The target is the UPF0225 protein NCTC10485_02928 from Actinomycetes.

Target sequence: MRSTDPCPCGNDSVFGHCCLPLHVGEHQAAGAEELMRARYSAYATGNPDYVWASWHPRTRPAQLDIDQGPQWLGLRIVDTVAGRPGDDQGEVEFIARHDEGVLHERSRFSVRAGRWFYVDGDLLP

Starting minibinder sequence: GLLEVLRSGDKERFIRYVEEMARRYRDRGATYEEIRAELERQFEEVIEEEVRRHGFRMRVLLQAALAVAIEALSEAYRRRQ

Modelled complex:
């Protein structure tokens, strides 16, 4: 993935001006939706360090292997509940397409020590 | 120091390091804010060195570890009050 490619997360911007600054630690996600988009891009670009680092320590799996995952083809944000800058919790419902089907999830996010983390989510039909 | 503890990968050792640092500083009269600032400073030094040696991917991992350390520090102060 080059910094001048369209960002995988679906924002109307290039990777270098969208999710890449978050992936390299130059910026922190301002809210739950931005974190959700950055995490999706990390899966789509094969960046396990960002996926792991952005996962809440209490819910994070012991091992993370995204090399075995599907090929991600697109992301659509369906709904959000809270999760704006200044909130300490939020939810993002999304549909992510991949080469074997779709992932439909309502994900929960929270703030710890001034940073947004992915907590867990409910898989939806 | 902090770098050696972080390189060990031992989460229990890392939490204990933070708790012991908090104890020493508190015994000398430091406030939570002063201890937190010192912890952040130590992490900044480690981040600068590790990014130089291993690239900017280390920054995001170390920033996440700092959040864990700050949580441990906060817990240590809450239990002592």

All structures and effects on binding described here are computed, not measured.

## Step 1: Glu71

The first change is glutamate 71 to histidine, in the binder's fourth helix, where the glutamate forms a salt bridge with target Arg112. The variant is predicted to bind much more weakly than the starting design. No reliable complex emerges, probably because histidine, which is mostly uncharged, cannot replace a carboxylate beside arginine.

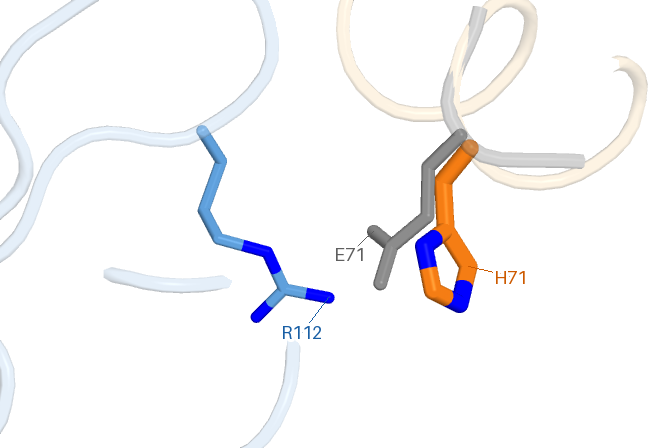
Glutamate 71 (gray) to histidine (orange), overlaid on the earlier pose, with target Arg112 (blue). Here and below, any dashes link polar atoms that lie close in one sampled model; the text goes by what most predictions agree on, which may be fewer bonds.

## Step 2: Arg57, Gln63 and Glu71

Three changes in helix 4 come together: arginine 57 to lysine, glutamine 63 to serine and glutamate 71 to alanine. Arg57 grazes target Asp49, Gln63 hydrogen-bonds to target Gln28 and the Gly25 backbone, and Glu71 pairs with target Arg112. The predicted effect is strongly negative, and the binder cannot be placed with confidence. Shortening two polar side chains plausibly costs their bonds, but no single change can be blamed.

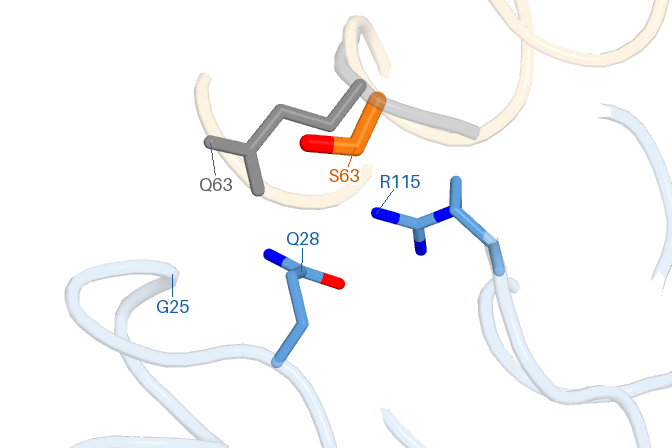
Glutamine 63 to serine, overlaid on the earlier pose, with target Gly25, Gln28 and Arg115.

## Step 3: Val60

Valine 60 to methionine lengthens a helix 4 side chain that rests against target Tyr50. The change is predicted to be highly deleterious, so the starting design stands. The binding geometry becomes uncertain; methionine, though also nonpolar, may be too long for the space.

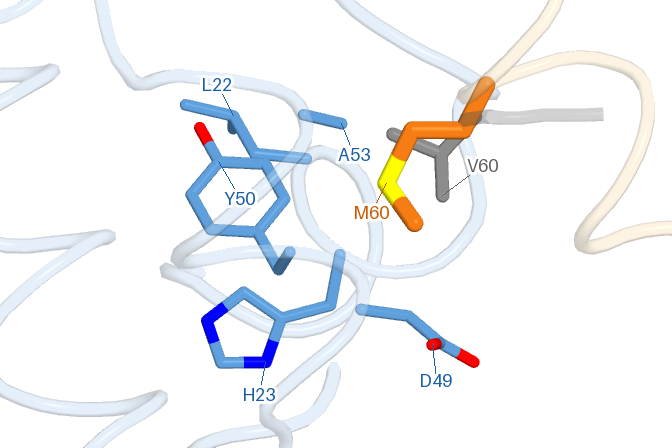
Valine 60 to methionine, with target Leu22, His23, Asp49, Tyr50 and Ala53.

## Step 4: Phe56

Phenylalanine 56 to valine removes an aromatic ring from helix 4, where it lies against target Val24. This variant is predicted to bind more tightly and becomes the best design so far. Valine keeps the contact, while binder Arg59 loses a hydrogen bond to the Val24 backbone. A compact side chain may fit more comfortably, but the contacts alone do not explain the gain.

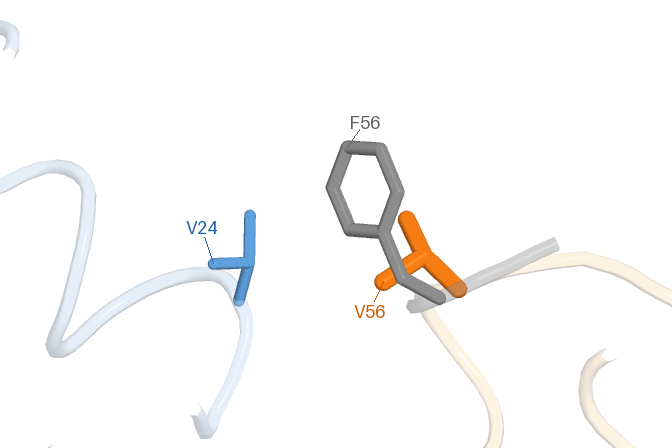
Phenylalanine 56 to valine, beside target Val24.

## Step 5: Val68

Further along helix 4, valine 68 to aspartate puts a charge in place of a nonpolar contact with target Pro57. The predicted effect is large and positive, and the change is carried forward. Asp68 forms a salt bridge with target Arg112, already the partner of binder Glu71. A guanidinium group can engage two carboxylates at once, which probably outweighs the lost contact with proline.

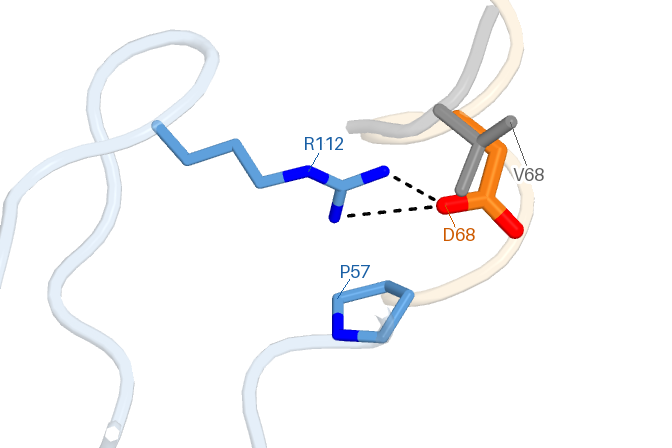
Valine 68 to aspartate, with target Pro57 and Arg112.

## Step 6: Val60

Valine 60 to lysine replaces the binder's contact with target Tyr50 by a long, positively charged side chain. Binding is predicted to be much weaker than for the best design so far, and no dependable pose is found. Although target Asp49 is nearby, lysine's length and the cost of burying its charge probably count against it.

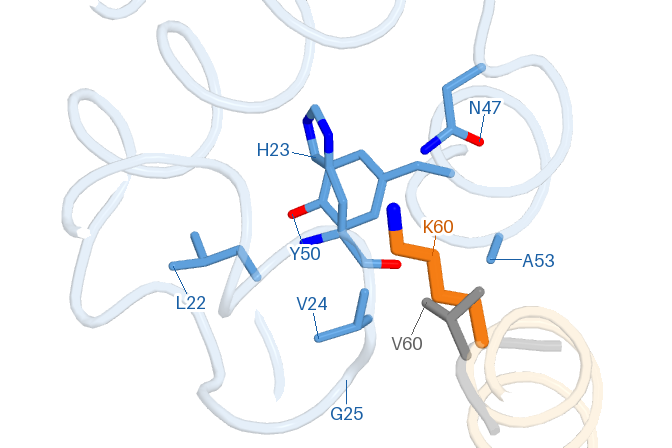
Valine 60 to lysine, overlaid on the earlier pose, with target residues including Val24, Tyr50 and Ala53.

## Step 7: Arg26

Arginine 26 to tyrosine alters a helix 2 residue with no persistent contact with the target. The change is predicted to be neutral and is not kept. Tyrosine finds no lasting partner on the target either, which may be why trading a charge for a ring matters so little.

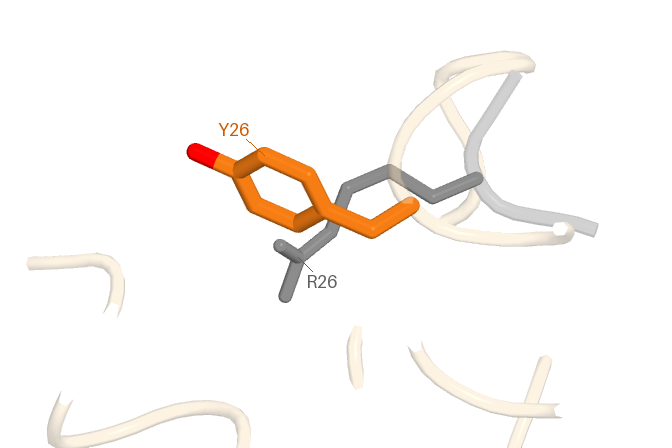
Arginine 26 to tyrosine, with no target residue close enough to show.

## Step 8: Val18

Also in helix 2 and away from the interface, valine 18 to isoleucine adds one carbon. Predicted binding stays about the same, and valine is retained. The new side chain likewise stays clear of the target, consistent with a conservative replacement that the binder can absorb.

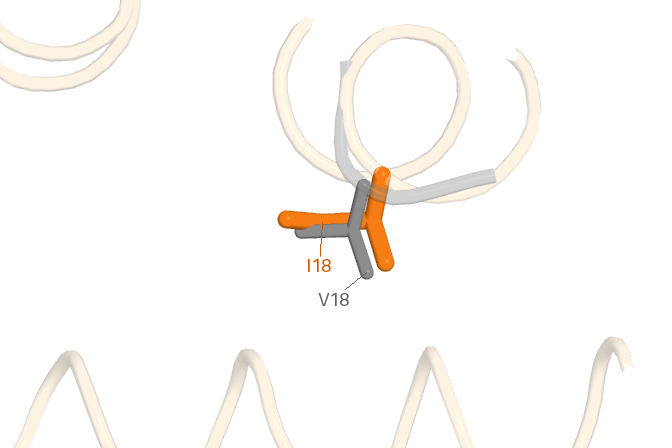
Valine 18 to isoleucine, with no target residue nearby.

## Step 9: Val60

Valine 60 to isoleucine modestly enlarges the residue facing target Tyr50. The predicted effect is neutral, leaving the best design so far in place. Isoleucine touches target Val24 and Asp49 as well as Tyr50, so additional contacts need not mean a better design. Unlike methionine and lysine, it shares valine's compact, beta-branched shape, which may be why it is tolerated.

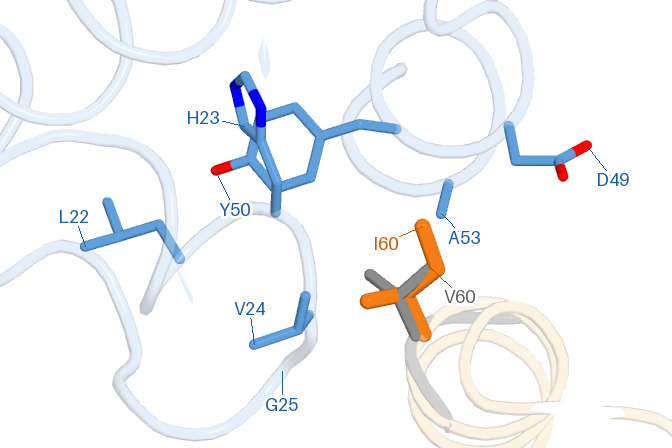
Valine 60 to isoleucine, with target residues including Val24, Asp49 and Tyr50.

## Step 10: Gln63

Glutamine 63 to glutamate turns an amide into a carboxylate. The glutamine lies against target Gly25 and hydrogen-bonds to its backbone and to target Gln28, with a further backbone hydrogen bond linking it to target Arg115. The variant is predicted to bind more weakly and is set aside. Glu63 keeps the bond to Gln28 and gains a salt bridge with Arg115, but loses Gly25. Glutamate cannot donate a hydrogen bond to a backbone carbonyl, and the new charge pair apparently does not compensate.

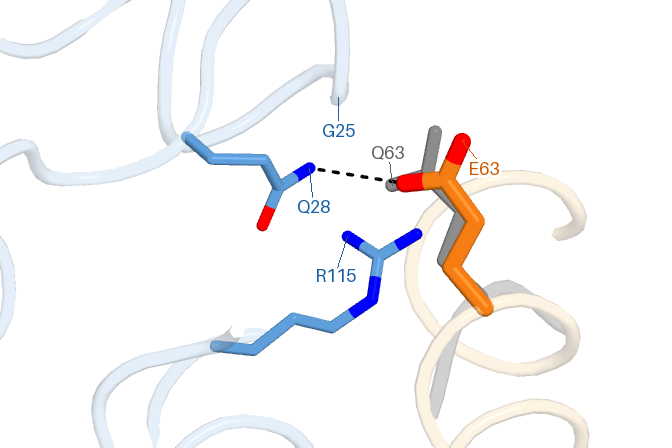
Glutamine 63 to glutamate, with target Gly25, Gln28 and Arg115.

## Step 11: Asp68

Aspartate 68 to glutamate extends by one methylene an acid that pairs with target Arg112. The change is predicted to be deleterious, so aspartate stays. Glu68 touches target Pro57 and pairs with target Arg60 instead. Binder Glu71 also loses its bridge to Arg112, gaining a hydrogen bond to the backbone of target Ala113. The shorter acid thus seems necessary to keep both carboxylates on the same arginine.

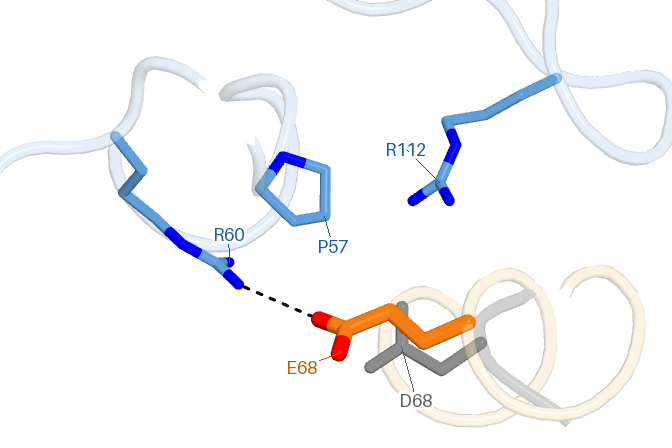
Aspartate 68 to glutamate, with target Pro57, Arg60 and Arg112.

## Step 12: Arg57

Arginine 57 to lysine is now made alone. In the best design so far, this arginine forms a salt bridge with target Asp49. Predicted binding is essentially unchanged, and arginine remains. Lysine touches Asp49 without forming the bridge, suggesting that this particular bridge adds little or that a nearby positive charge suffices.

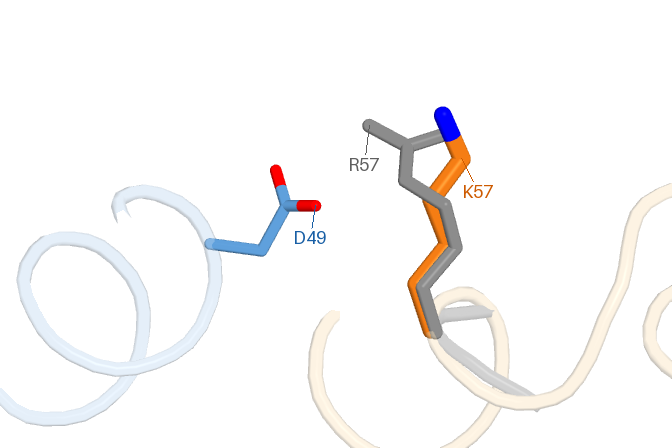
Arginine 57 to lysine, beside target Asp49.

## Step 13: Arg59

Arginine 59 to serine shortens a helix 4 residue that lies against target Gly25 and, in some models, hydrogen-bonds to the backbone of target Val24. The predicted effect is strongly negative. Serine only brushes those residues, although binder Gln63 gains a hydrogen bond to target Arg115. Arginine's reach probably matters for covering this stretch of the target.

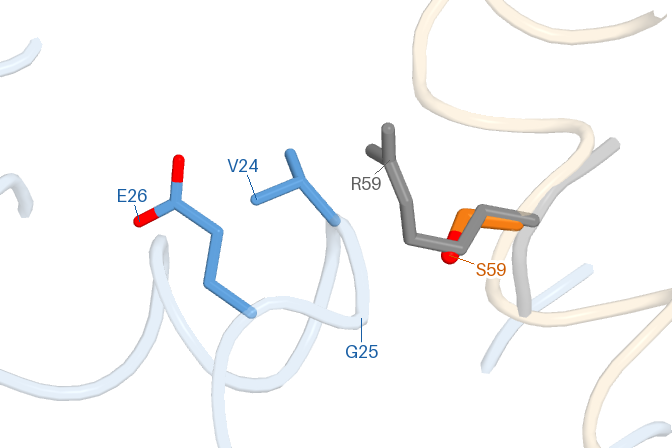
Arginine 59 to serine, with target Val24, Gly25 and Glu26.

## Step 14: Arg59

Arginine 59 to glycine removes the same side chain from its place against target Val24 and Gly25. The variant is predicted to bind far more weakly, and its position on the target is unresolved. Lost reach is again a likely cause, and glycine may also loosen the helix.

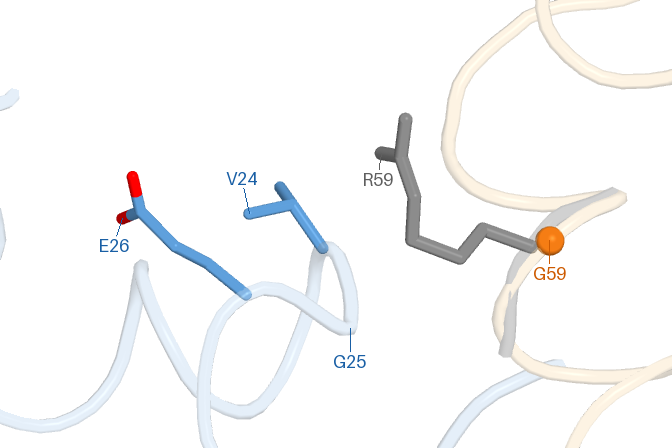
Arginine 59 to glycine, with target Val24, Gly25 and Glu26.

## Step 15: Arg57, Leu61 and Ala67

This step combines arginine 57 to lysine, leucine 61 to glutamine and alanine 67 to proline, all in helix 4. Arg57 pairs with target Asp49, Leu61 touches target Asp49 and Trp52, and Ala67 sits against target Phe117. The combination is predicted to be highly deleterious and yields no convincing complex. Since the lysine is neutral alone, suspicion falls on proline, which disrupts helices, and glutamine, which makes a nonpolar contact polar. Their effects cannot be separated.

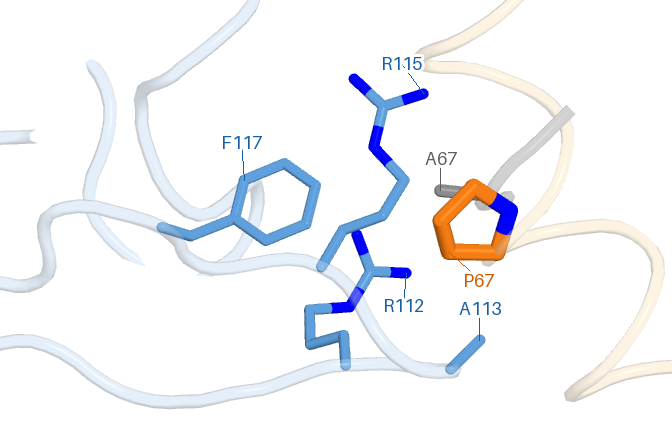
Alanine 67 to proline, with target Arg112, Ala113, Arg115 and Phe117.

## Step 16: Val18, Arg26 and Ala72

Valine 18 to isoleucine and arginine 26 to tyrosine, in helix 2, are joined by alanine 72 to isoleucine in helix 4. None of the original residues touches the target consistently. Together the changes are predicted to be beneficial, and all three enter the best design so far. The new residues make no lasting target contacts either, so the interface offers no explanation. Better packing within the binder is possible, but Ile72 is untested alone and cannot take sole credit.

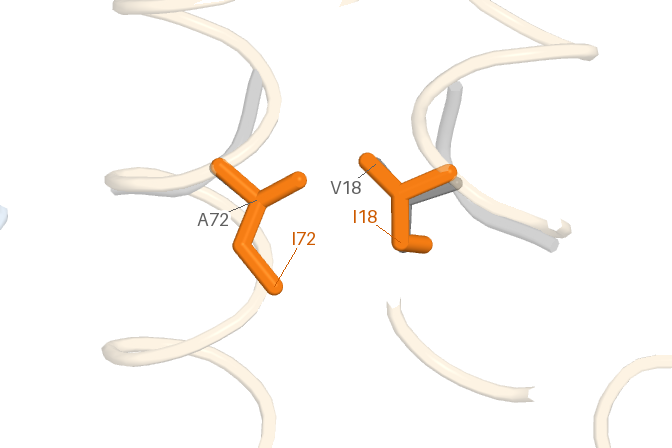
Valine 18 to isoleucine and alanine 72 to isoleucine, with no target residue nearby.

## Step 17: Ala67

Alanine 67 to lysine places a long, charged side chain where a methyl group meets target Phe117. Predicted binding is much weaker than for the best design so far, with no well-defined pose. Crowding is a likely cause, perhaps worsened by repulsion from target Arg112 and Arg115.

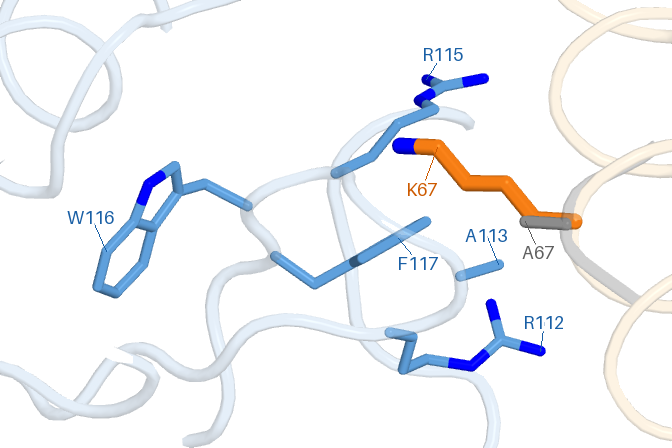
Alanine 67 to lysine, overlaid on the earlier pose, with target residues including Arg112, Arg115 and Phe117.

## Step 18: Arg57

Arginine 57 to lysine is repeated in the updated design, where arginine still pairs with target Asp49. The predicted effect is neutral, and the change is not adopted. Lysine again keeps contact without the salt bridge, supporting the view that the exact pairing is dispensable.

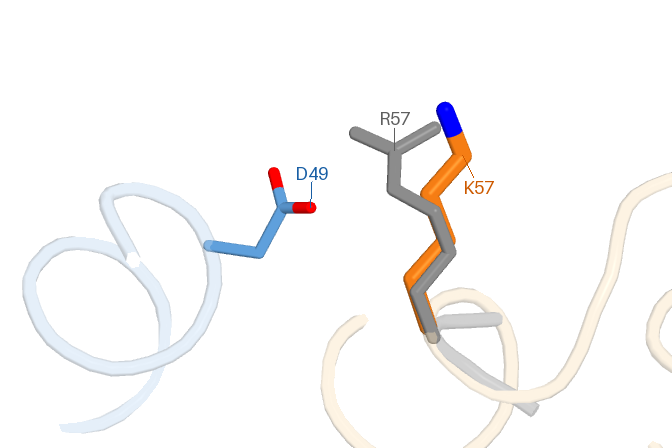
Arginine 57 to lysine, with target Asp49.

## Step 19: Ala67

Alanine 67 to leucine enlarges the side chain against target Phe117 without adding charge. The variant is predicted to bind far more weakly. Leucine touches target Arg115 and Phe117, but contacts shift along the helix. Binder Ile70 leaves target Ala113, binder Arg57 trades its bridge with target Asp49 for contact with Asn47, and binder Val60 gains contact with target Ala53. The added bulk appears to displace the helix, so size could also explain the result with lysine here.

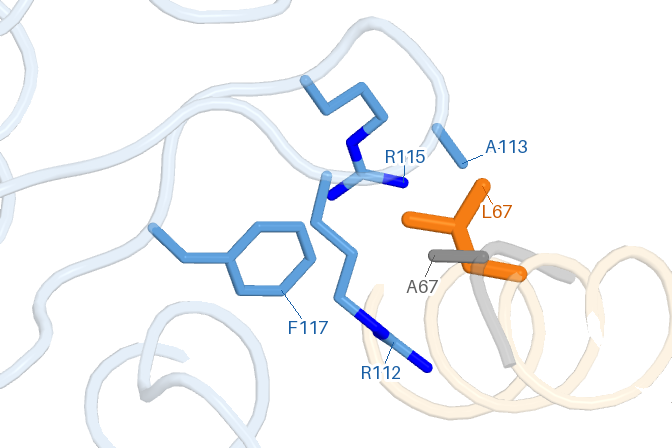
Alanine 67 to leucine, with target Arg112, Ala113, Arg115 and Phe117.

## The final design and its interface

The best design overall comes from step 16. It carries Ile18, Tyr26, Val56, Asp68 and Ile72, and is predicted to bind much more tightly than the starting design, with a confidently modelled interface.

Final sequence: GLLEVLRSGDKERFIRYIEEMARRYYDRGATYEEIRAELERQFEEVIEEEVRRHGVRMRVLLQAALADAIEILSEAYRRRQ

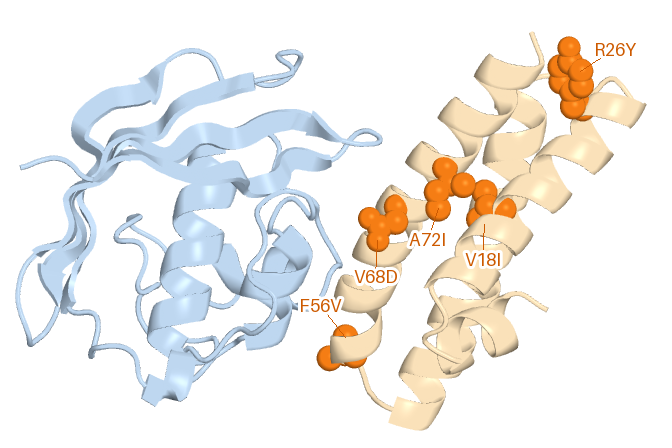
The final complex, with the target pale blue, the binder pale orange and side chains that differ from the start as orange spheres.

The predictions favor a binder whose fourth helix carries the interface and presents two acids to target Arg112: aspartate at 68, in preference to the longer glutamate, and glutamate at 71. They also favor arginine at 59, reaching target Gly25, and glutamine at 63, hydrogen-bonding to target Gly25 and Gln28. Opposite target Asp49, position 57 accepts arginine or lysine.

The preferred nonpolar residues are compact: valine at 56 against target Val24, valine or isoleucine at 60 against target Tyr50, and alanine at 67 against target Phe117. Binder Leu61, Ala64 and Ile70 complete the face against target Trp52, Ala53 and Ala113, though none is varied alone. The predictions disfavor removing the acid at 71, introducing one at 63, shortening the side chain at 59, placing long, flexible residues at 60 and adding bulk at 67.